The target is a polyketide cyclase from Desulfobacterales.

Target sequence: MIIKAVVQINAPRQRVWDVFADIQNWKAWNPVCRECRFEAGNALVKGACISFELNPLILPLRIAPKVTHCKPGEKVVWEGFRLGIHAVHEFYFAEKNGGVELTSIENFSGPLLIVARMIGVPSRLHALTTQLLEAIRQAAESSGAEAHPS

Starting nanobody, numbered sequentially along the chain: QVQLVESGGGLVQAGGSLRLSCAASGADFSRFLFTWFRQAPGKEREFVAAVGPDPGSTTYLPSVKGRFTISRDNAKNTVYLQMSSLKPEDTAVYYCGGLDPALFLSPGGRVYWGQGTQVTVSS

The two are predicted to dock like this:
Amino acid sequence: MIIKAVVQINAPRQRVWDVFADIQNWKAWNPVCRECRFEAGNALVKGACISFELNPLILPLRIAPKVTHCKPGEKVVWEGFRLGIHAVHEFYFAEKNGGVELTSIENFSGPLLIVARMIGVPSRLHALTTQLLEAIRQAAESSGAEAHPS
Amino acid sequence: QVQLVESGGGLVQAGGSLRLSCAASGADFSRFLFTWFRQAPGKEREFVAAVGPDPGSTTYLPSVKGRFTISRDNAKNTVYLQMSSLKPEDTAVYYCGGLDPALFLSPGGRVYWGQGTQVTVSS
């Protein structure tokens, strides 16, 4: 099952990448991130392991993907497997219209995917990804000044 | 504390019928989703059927739709798989599974599995 989301960001590609790649700073600007950090290393590179604790409402989600591909400023892919579901999440940073078109592609598979669909898991993860893309847009398009605590 | 125990497996000729049972104990199952999976020798576990907490919320593997019926009896905390028109390719160990949809991806979430019951369909 494949889910796609796209956002246009009116900021330089390097700025968008720097906001995205700084995982340990995500909680400062990303309303869906309760705790986001590297489990090993300190940079978004192939082989990095990331821990995301997401709390969009009242039910926390914890995902610990591994980066399987990274081309800085252009593309990153991470993958995770939990509870019978394999997720491949791709991000593409394309220069377009004087800014960046950020594309998110999620590919879900595995034996429990049918069950997860019955309980709305892919739809909830897609909603969180849509919120993430909008949060990245807002953070990248700001002048970099800290406006208020979140 | 959550336990799922399957029963009702056995040897049956092609075209025959079996009813599998899964007795659940150790928690409040009113919100649970229950599922049947099967595993043939040398193959990975395959989804067969699921039933949600809401009555009539069911999903089936396409190859068993129309032949198999999943149901639940909340008073007995028991899940059933009625299998009919059985084929040799239905030969497998059948596993009952259960989960709380509200907790599925939370840190404490998990899928509970039974030990399995063997179904063998002879030609």

All structures and binding effects here are computed rather than measured, and they may be mistaken.

The first round makes the edit Leu33Ile in the binder's CDR1, where leucine rests against the target's helical residues Val115 and Met118. The predicted binding outlook is strongly negative. The variant has no reliable placement on the target, and the starting design stays. Isoleucine is just as large and hydrophobic as leucine but branches closer to the backbone, so shape probably matters here.

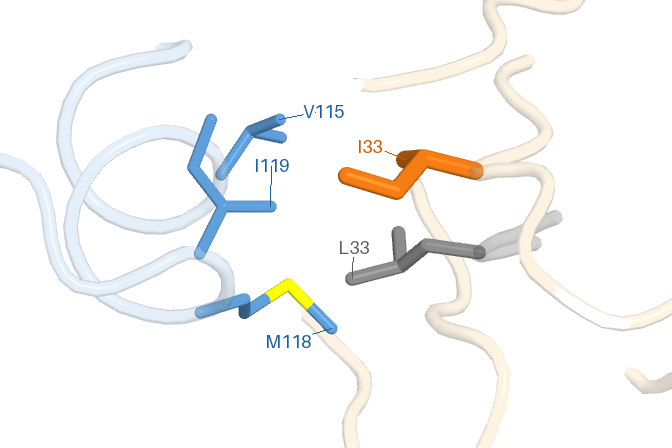
Leu33Ile beside the target's Val115, Met118 and Ile119, with the old side chain in gray, the new one in orange and target residues in blue. Here and below, any dashes link polar atoms that lie close in one sampled model; the discussion ignores those that don't recur across predictions.

The next round pairs Thr35Ile in CDR1 with Ser106Gly in CDR3. The threonine grazes the target's Val115, while the serine makes a backbone hydrogen bond to the target's Arg82. Once both edits are in place, the binder is predicted to bind far more loosely. No dependable complex emerges, and both are dropped. Glycine may loosen the loop, or isoleucine may crowd its neighbors.

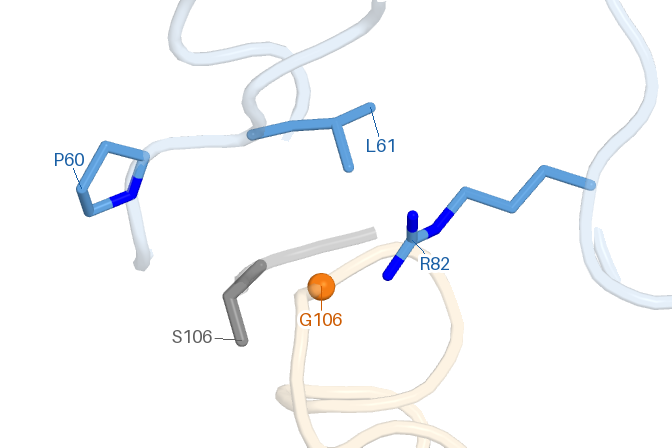
Ser106Gly with the target's Pro60, Leu61 and Arg82.

Arg110Lys changes a CDR3 residue that only brushes the target's Leu83. If the binder takes on this edit, its predicted engagement with the target is about the same. Lysine brushes Leu83 too, and the binder's Phe104 gains a backbone hydrogen bond to the target's Arg82. Exchanging long, positive side chains at the rim seems to matter little, and the starting design is kept.

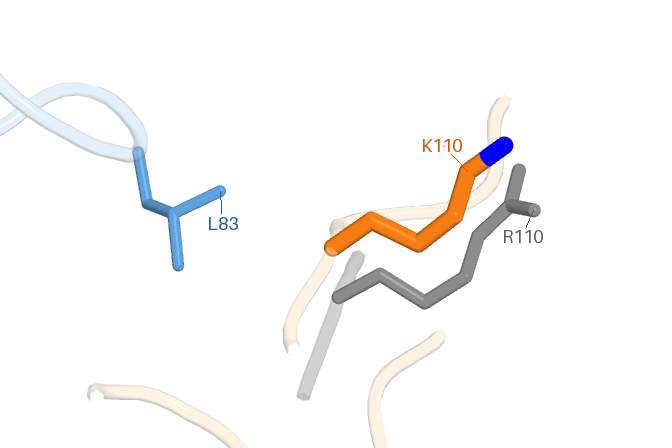
Arg110Lys next to the target's Leu83.

Leu99Arg alters a CDR3 leucine in light contact with the target's Val115 and Ile119. Predicted binding after this edit is much weaker. The variant finds no convincing position and is set aside. A likely reason is that arginine brings a charge to a hydrophobic patch, where it would shed water without finding a partner.

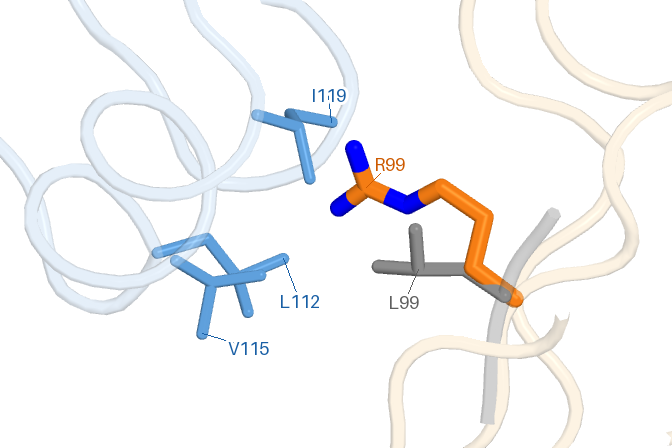
Leu99Arg laid onto the earlier design's pose, near the target's Leu112, Val115 and Ile119.

The following round evaluates Gly52Asn in CDR2 with Arg110Gly in CDR3. The original residues skim the target's Met118 and Leu83, respectively. This binder is predicted to bind far more weakly than the best design so far. Its placement is uncertain, and neither edit is kept. A short, polar asparagine may suit methionine poorly, or glycine may make CDR3 too flexible.

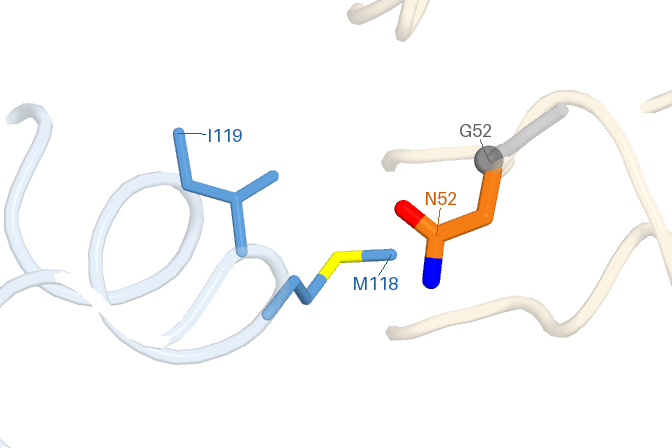
Gly52Asn laid onto the earlier design's pose, near the target's Met118 and Ile119.

Ala102Leu and Leu105Phe both enlarge CDR3 side chains. The alanine just reaches the target's Leu59, while the leucine nestles against the target's Leu61 and Val121 and makes a backbone hydrogen bond to Arg82. If we introduce both, we expect much looser binding. There is no trustworthy model of the complex, and the pair is discarded. Either larger side chain could overfill the space available to the loop.

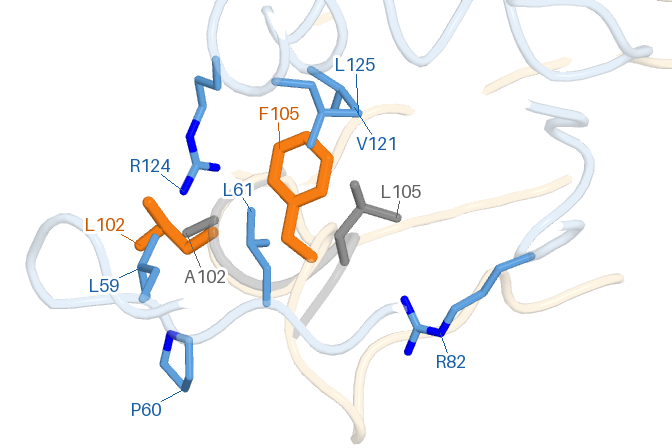
Leu105Phe and Ala102Leu laid onto the earlier design's pose, among the target's Leu59, Leu61, Arg82 and Val121.

Ala102Ser revisits the binder alanine at the edge of the target's Leu59, this time with no other edit. The computed binding outlook is sharply negative. The variant fails to settle on the target, so alanine stays. A hydroxyl may be unwelcome beside leucine, although such a faint contact hardly explains so large a loss.

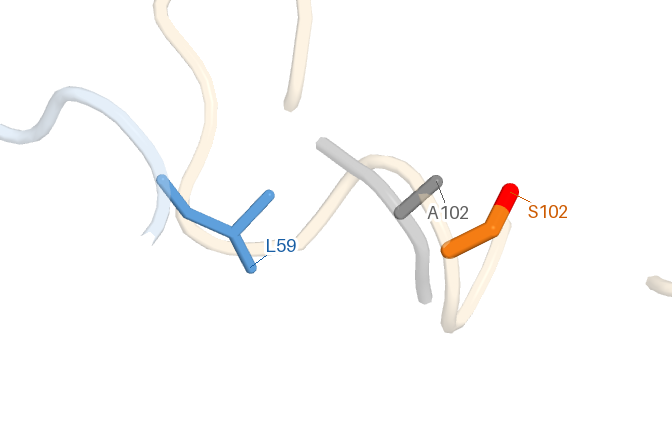
Ala102Ser beside the target's Leu59.

Another round combines Leu33Met in CDR1 with Ser57Tyr in CDR2. The leucine lies against the target's Val115 and Met118, and the serine grazes Met118. Once this pair is introduced, the binder is expected to hold the target far more loosely. No clear binding position remains, and the pair is dropped. A need for leucine's shape at position 33 would fit both substitutions tried there, but the bulky tyrosine could also be responsible.

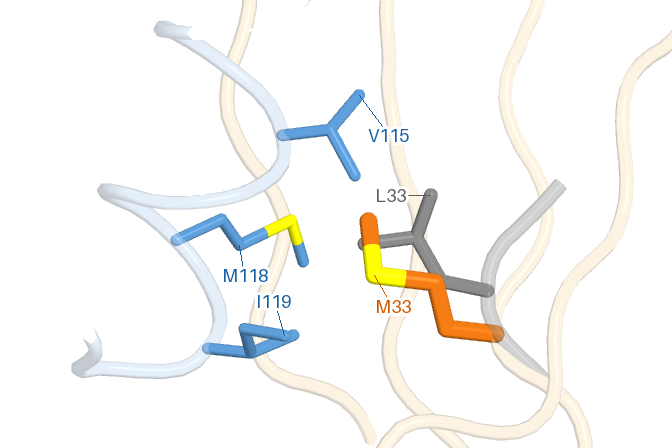
Leu33Met with the target's Val115, Met118 and Ile119.

Val51Thr and Gly52Lys change neighboring CDR2 residues, each only lightly touching the target's Met118. If the binder takes on both, its engagement is predicted to be enhanced. Thr51 remains marginal, but Lys52 now leans on Met118, and the binder's Ser106 gains contact with the target's Leu59. Lysine's long hydrocarbon stem can plausibly cover methionine while its charged tip stays in water, though the two edits are not tested apart. Both are carried forward in what is now the best design so far.

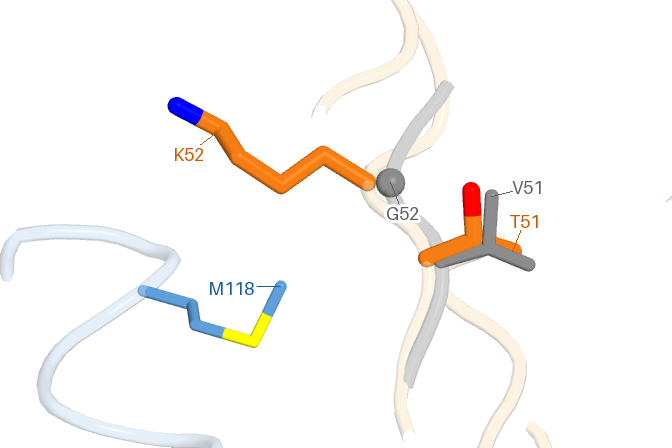
Gly52Lys and Val51Thr beside the target's Met118.

Pro107Asp and Gly108Asp come next, in CDR3. The proline sits against the target's Pro60 and makes a backbone hydrogen bond to Arg82, while the glycine has no steady contact. Predicted binding after these edits is stronger.

Asp107 forms a backbone-to-backbone hydrogen bond with the target's Pro60, lies against Leu61 and hydrogen-bonds to the backbone of Arg62. Asp108 still has no lasting partner. Elsewhere, the binder's Leu99 closes on the target's Val115, and its Phe104 gains a backbone hydrogen bond to Arg82. Unlike proline, aspartate has a backbone NH to donate, which may help the loop dock along the target's strand. Asp108 could contribute indirectly, and both edits join the best design so far.

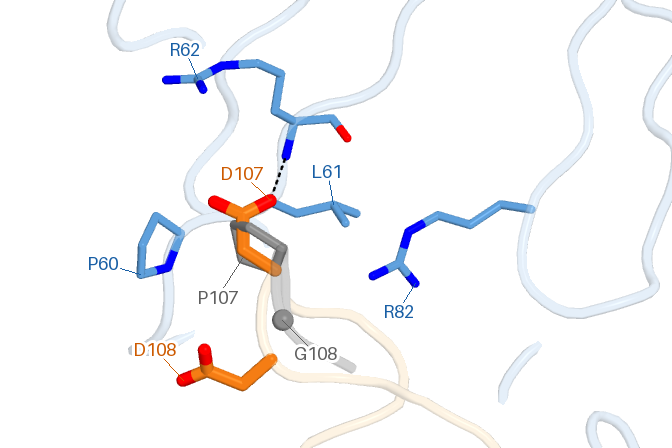
Pro107Asp and Gly108Asp with the target's Pro60, Leu61, Arg62 and Arg82.

The next round evaluates Thr59Tyr in CDR2 with Gly109Ser in CDR3. The threonine contacts the target's Met118, and the glycine skims the target's Arg82 and Leu83. This binder is computed to bind much more weakly than the best design so far. The new residues keep those contacts, but the binder's Phe47 shifts from the target's Val115 to Met118, and its Phe104 loses both the Arg82 hydrogen bond and its contact with Ile85. Either edit may nudge the binder out of register, and neither is retained.

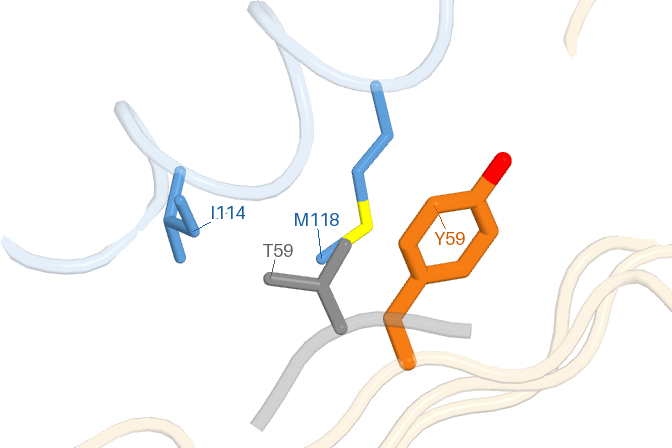
Thr59Tyr beside the target's Ile114 and Met118.

Phe104Leu and Asp107Glu alter two well-connected CDR3 residues. The phenylalanine is surrounded by the target's Leu83, Ile85, Ala116, Ile119 and Val121 and makes a backbone hydrogen bond to Arg82, while the aspartate engages the target's Pro60, Leu61 and Arg62. If we introduce these edits, we expect far looser binding. The complex cannot be placed reliably, so both are dropped. Leucine may underfill the ring's pocket, and glutamate's extra carbon may spoil the hydrogen-bond geometry.

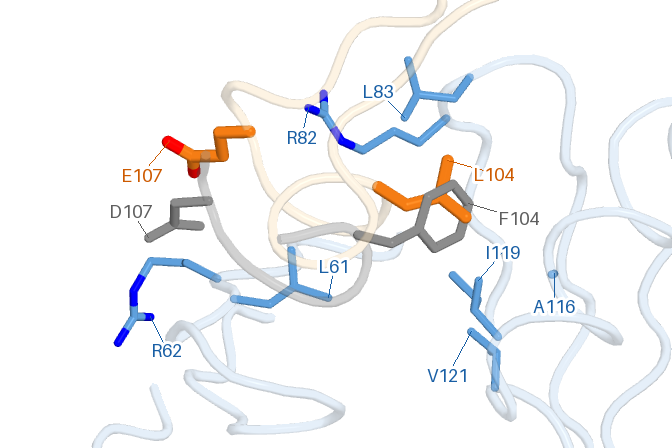
Phe104Leu and Asp107Glu among the target's Leu61, Arg62, Arg82, Leu83, Ile119 and Val121.

Leu99Pro is then paired with Gly109Ser, both in CDR3. The leucine now rests on the target's Val115, and the glycine lies at the fringe of the target's Arg82 and Leu83. The predicted binding outlook is strongly negative. No credible arrangement is found, and the pair is set aside. Proline could distort the base of the loop and remove hydrophobic contact, but serine has now appeared in two losing variants and may share the blame.

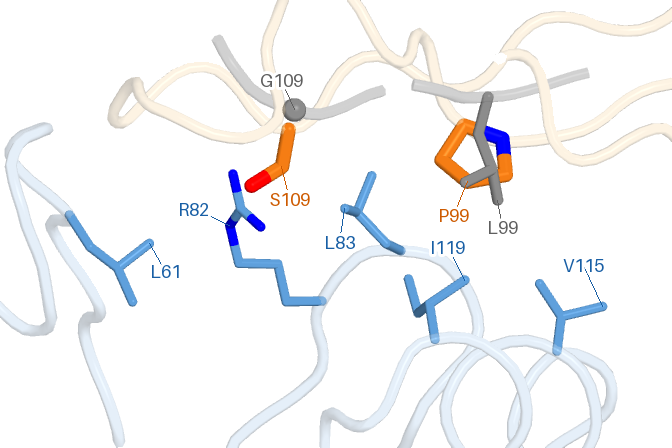
Leu99Pro and Gly109Ser laid onto the earlier design's pose, near the target's Arg82, Leu83, Val115 and Ile119.

Thr35Leu in CDR1 comes with Pro101Leu in CDR3. The threonine grazes the target's Val115, and the proline presses against the target's Ile119. Once both are made, the binder is predicted to bind far more loosely.

Leu35 only brushes the target's Leu112 and Val115, while Leu101 keeps the Ile119 contact. The binder's Thr59, Phe104 and Leu105 pick up the target's Ile114, Val115 and Leu61, respectively. However, the binder's Phe47 loses Val115, and Phe104 loses Val121 and its Arg82 hydrogen bond. The added bulk, or the loss of proline's rigidity, may unseat these aromatic anchors. Neither edit is kept.

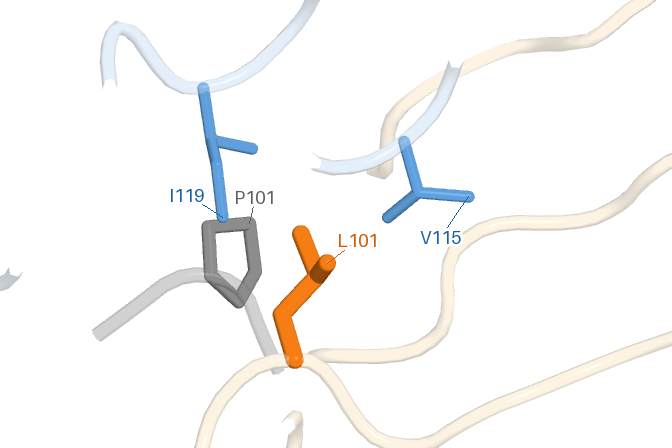
Pro101Leu with the target's Val115 and Ile119.

Gly109Ala adds a methyl group to the CDR3 glycine that skims the target's Arg82 and Leu83. If the binder takes on this edit, its modelled engagement is enhanced. Ala109 settles against Leu83, even as the binder's Lys52 loses a hydrogen bond to the target's Met118 backbone, Leu99 loses Val115 and Leu105 loses Val121. The methyl probably fills a small hydrophobic gap and steadies the loop, without the polar hydroxyl that serine brings. The edit joins the best design so far.

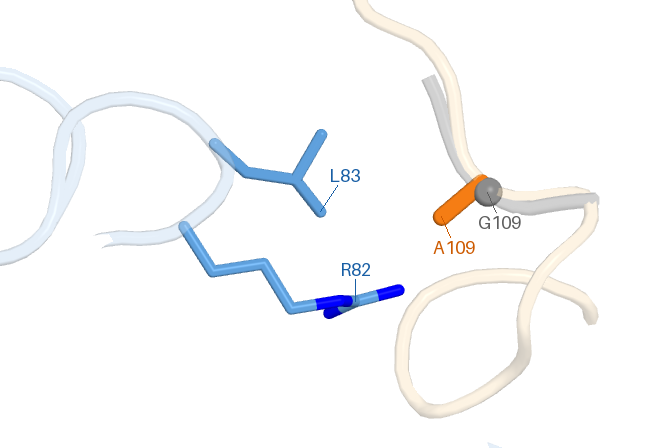
Gly109Ala beside the target's Arg82 and Leu83.

Thr59Leu in CDR2 is tried with Ser106Ile in CDR3. The threonine now contacts the target's Ile114 and Met118, while the serine lies against the target's Leu59 and makes a backbone hydrogen bond to Arg82. Predicted binding after these edits is much weaker. The variant has no well-defined position and is discarded. Despite the hydrophobic surroundings, one or both sites may lack room for a larger side chain.

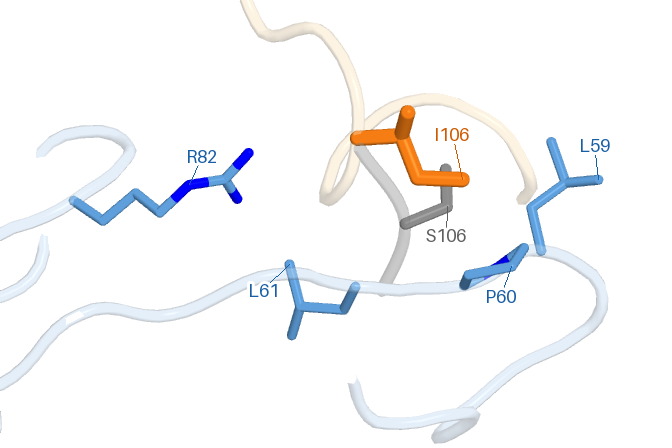
Ser106Ile with the target's Leu59, Pro60, Leu61 and Arg82.

The best design overall carries Val51Thr, Gly52Lys, Pro107Asp, Gly108Asp and Gly109Ala. It is predicted to bind far better than the starting nanobody, with a confidently modelled interface.

Final sequence: QVQLVESGGGLVQAGGSLRLSCAASGADFSRFLFTWFRQAPGKEREFVAATKPDPGSTTYLPSVKGRFTISRDNAKNTVYLQMSSLKPEDTAVYYCGGLDPALFLSDDARVYWGQGTQVTVSS

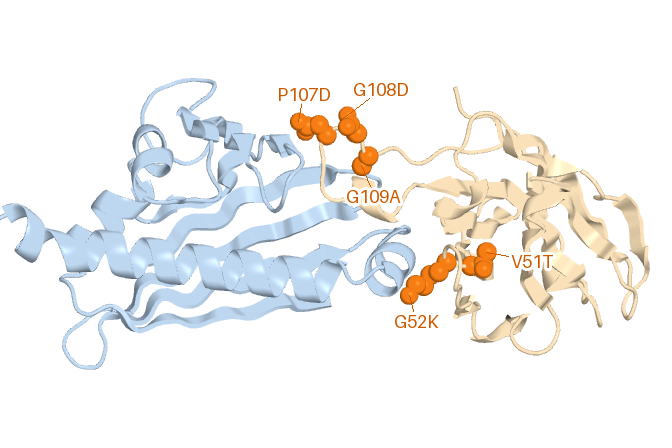
The whole final complex, with the target in pale blue, the binder in pale orange and side chains that differ from the start as orange spheres.

The predictions favor a binder that covers the target's hydrophobic helical surface with closely fitted side chains. Framework Phe37 meets the target's Pro111 and Leu112, framework Phe47 meets Ile114 and Val115, and the binder's Leu33 and Pro101 cover Val115 and Ile119, respectively. The target's Met118 is flanked by the binder's small Ala50 and Thr59 and long Lys52.

In CDR3, the predictions favor an aromatic Phe104 among the target's Leu83, Ile85, Ala116, Ile119 and Val121, with Leu105 against the target's Arg124. Backbone hydrogen bonds tie the binder's Phe104 and Ser106 to the target's Arg82. Aspartate at binder position 107 suits the target backbone around Pro60 and Arg62, and a small, nonpolar alanine at 109 suits Leu83.

The clearest things to avoid, each modelled alone, are isoleucine at binder position 33, arginine at 99 and serine at 102. Paired edits also caution against extra bulk at 35, 59 and 106 and against shrinking Phe104. The predicted gains come from building on light contacts and adding hydrogen bonds to the target's backbone while the hydrophobic anchors stay in place.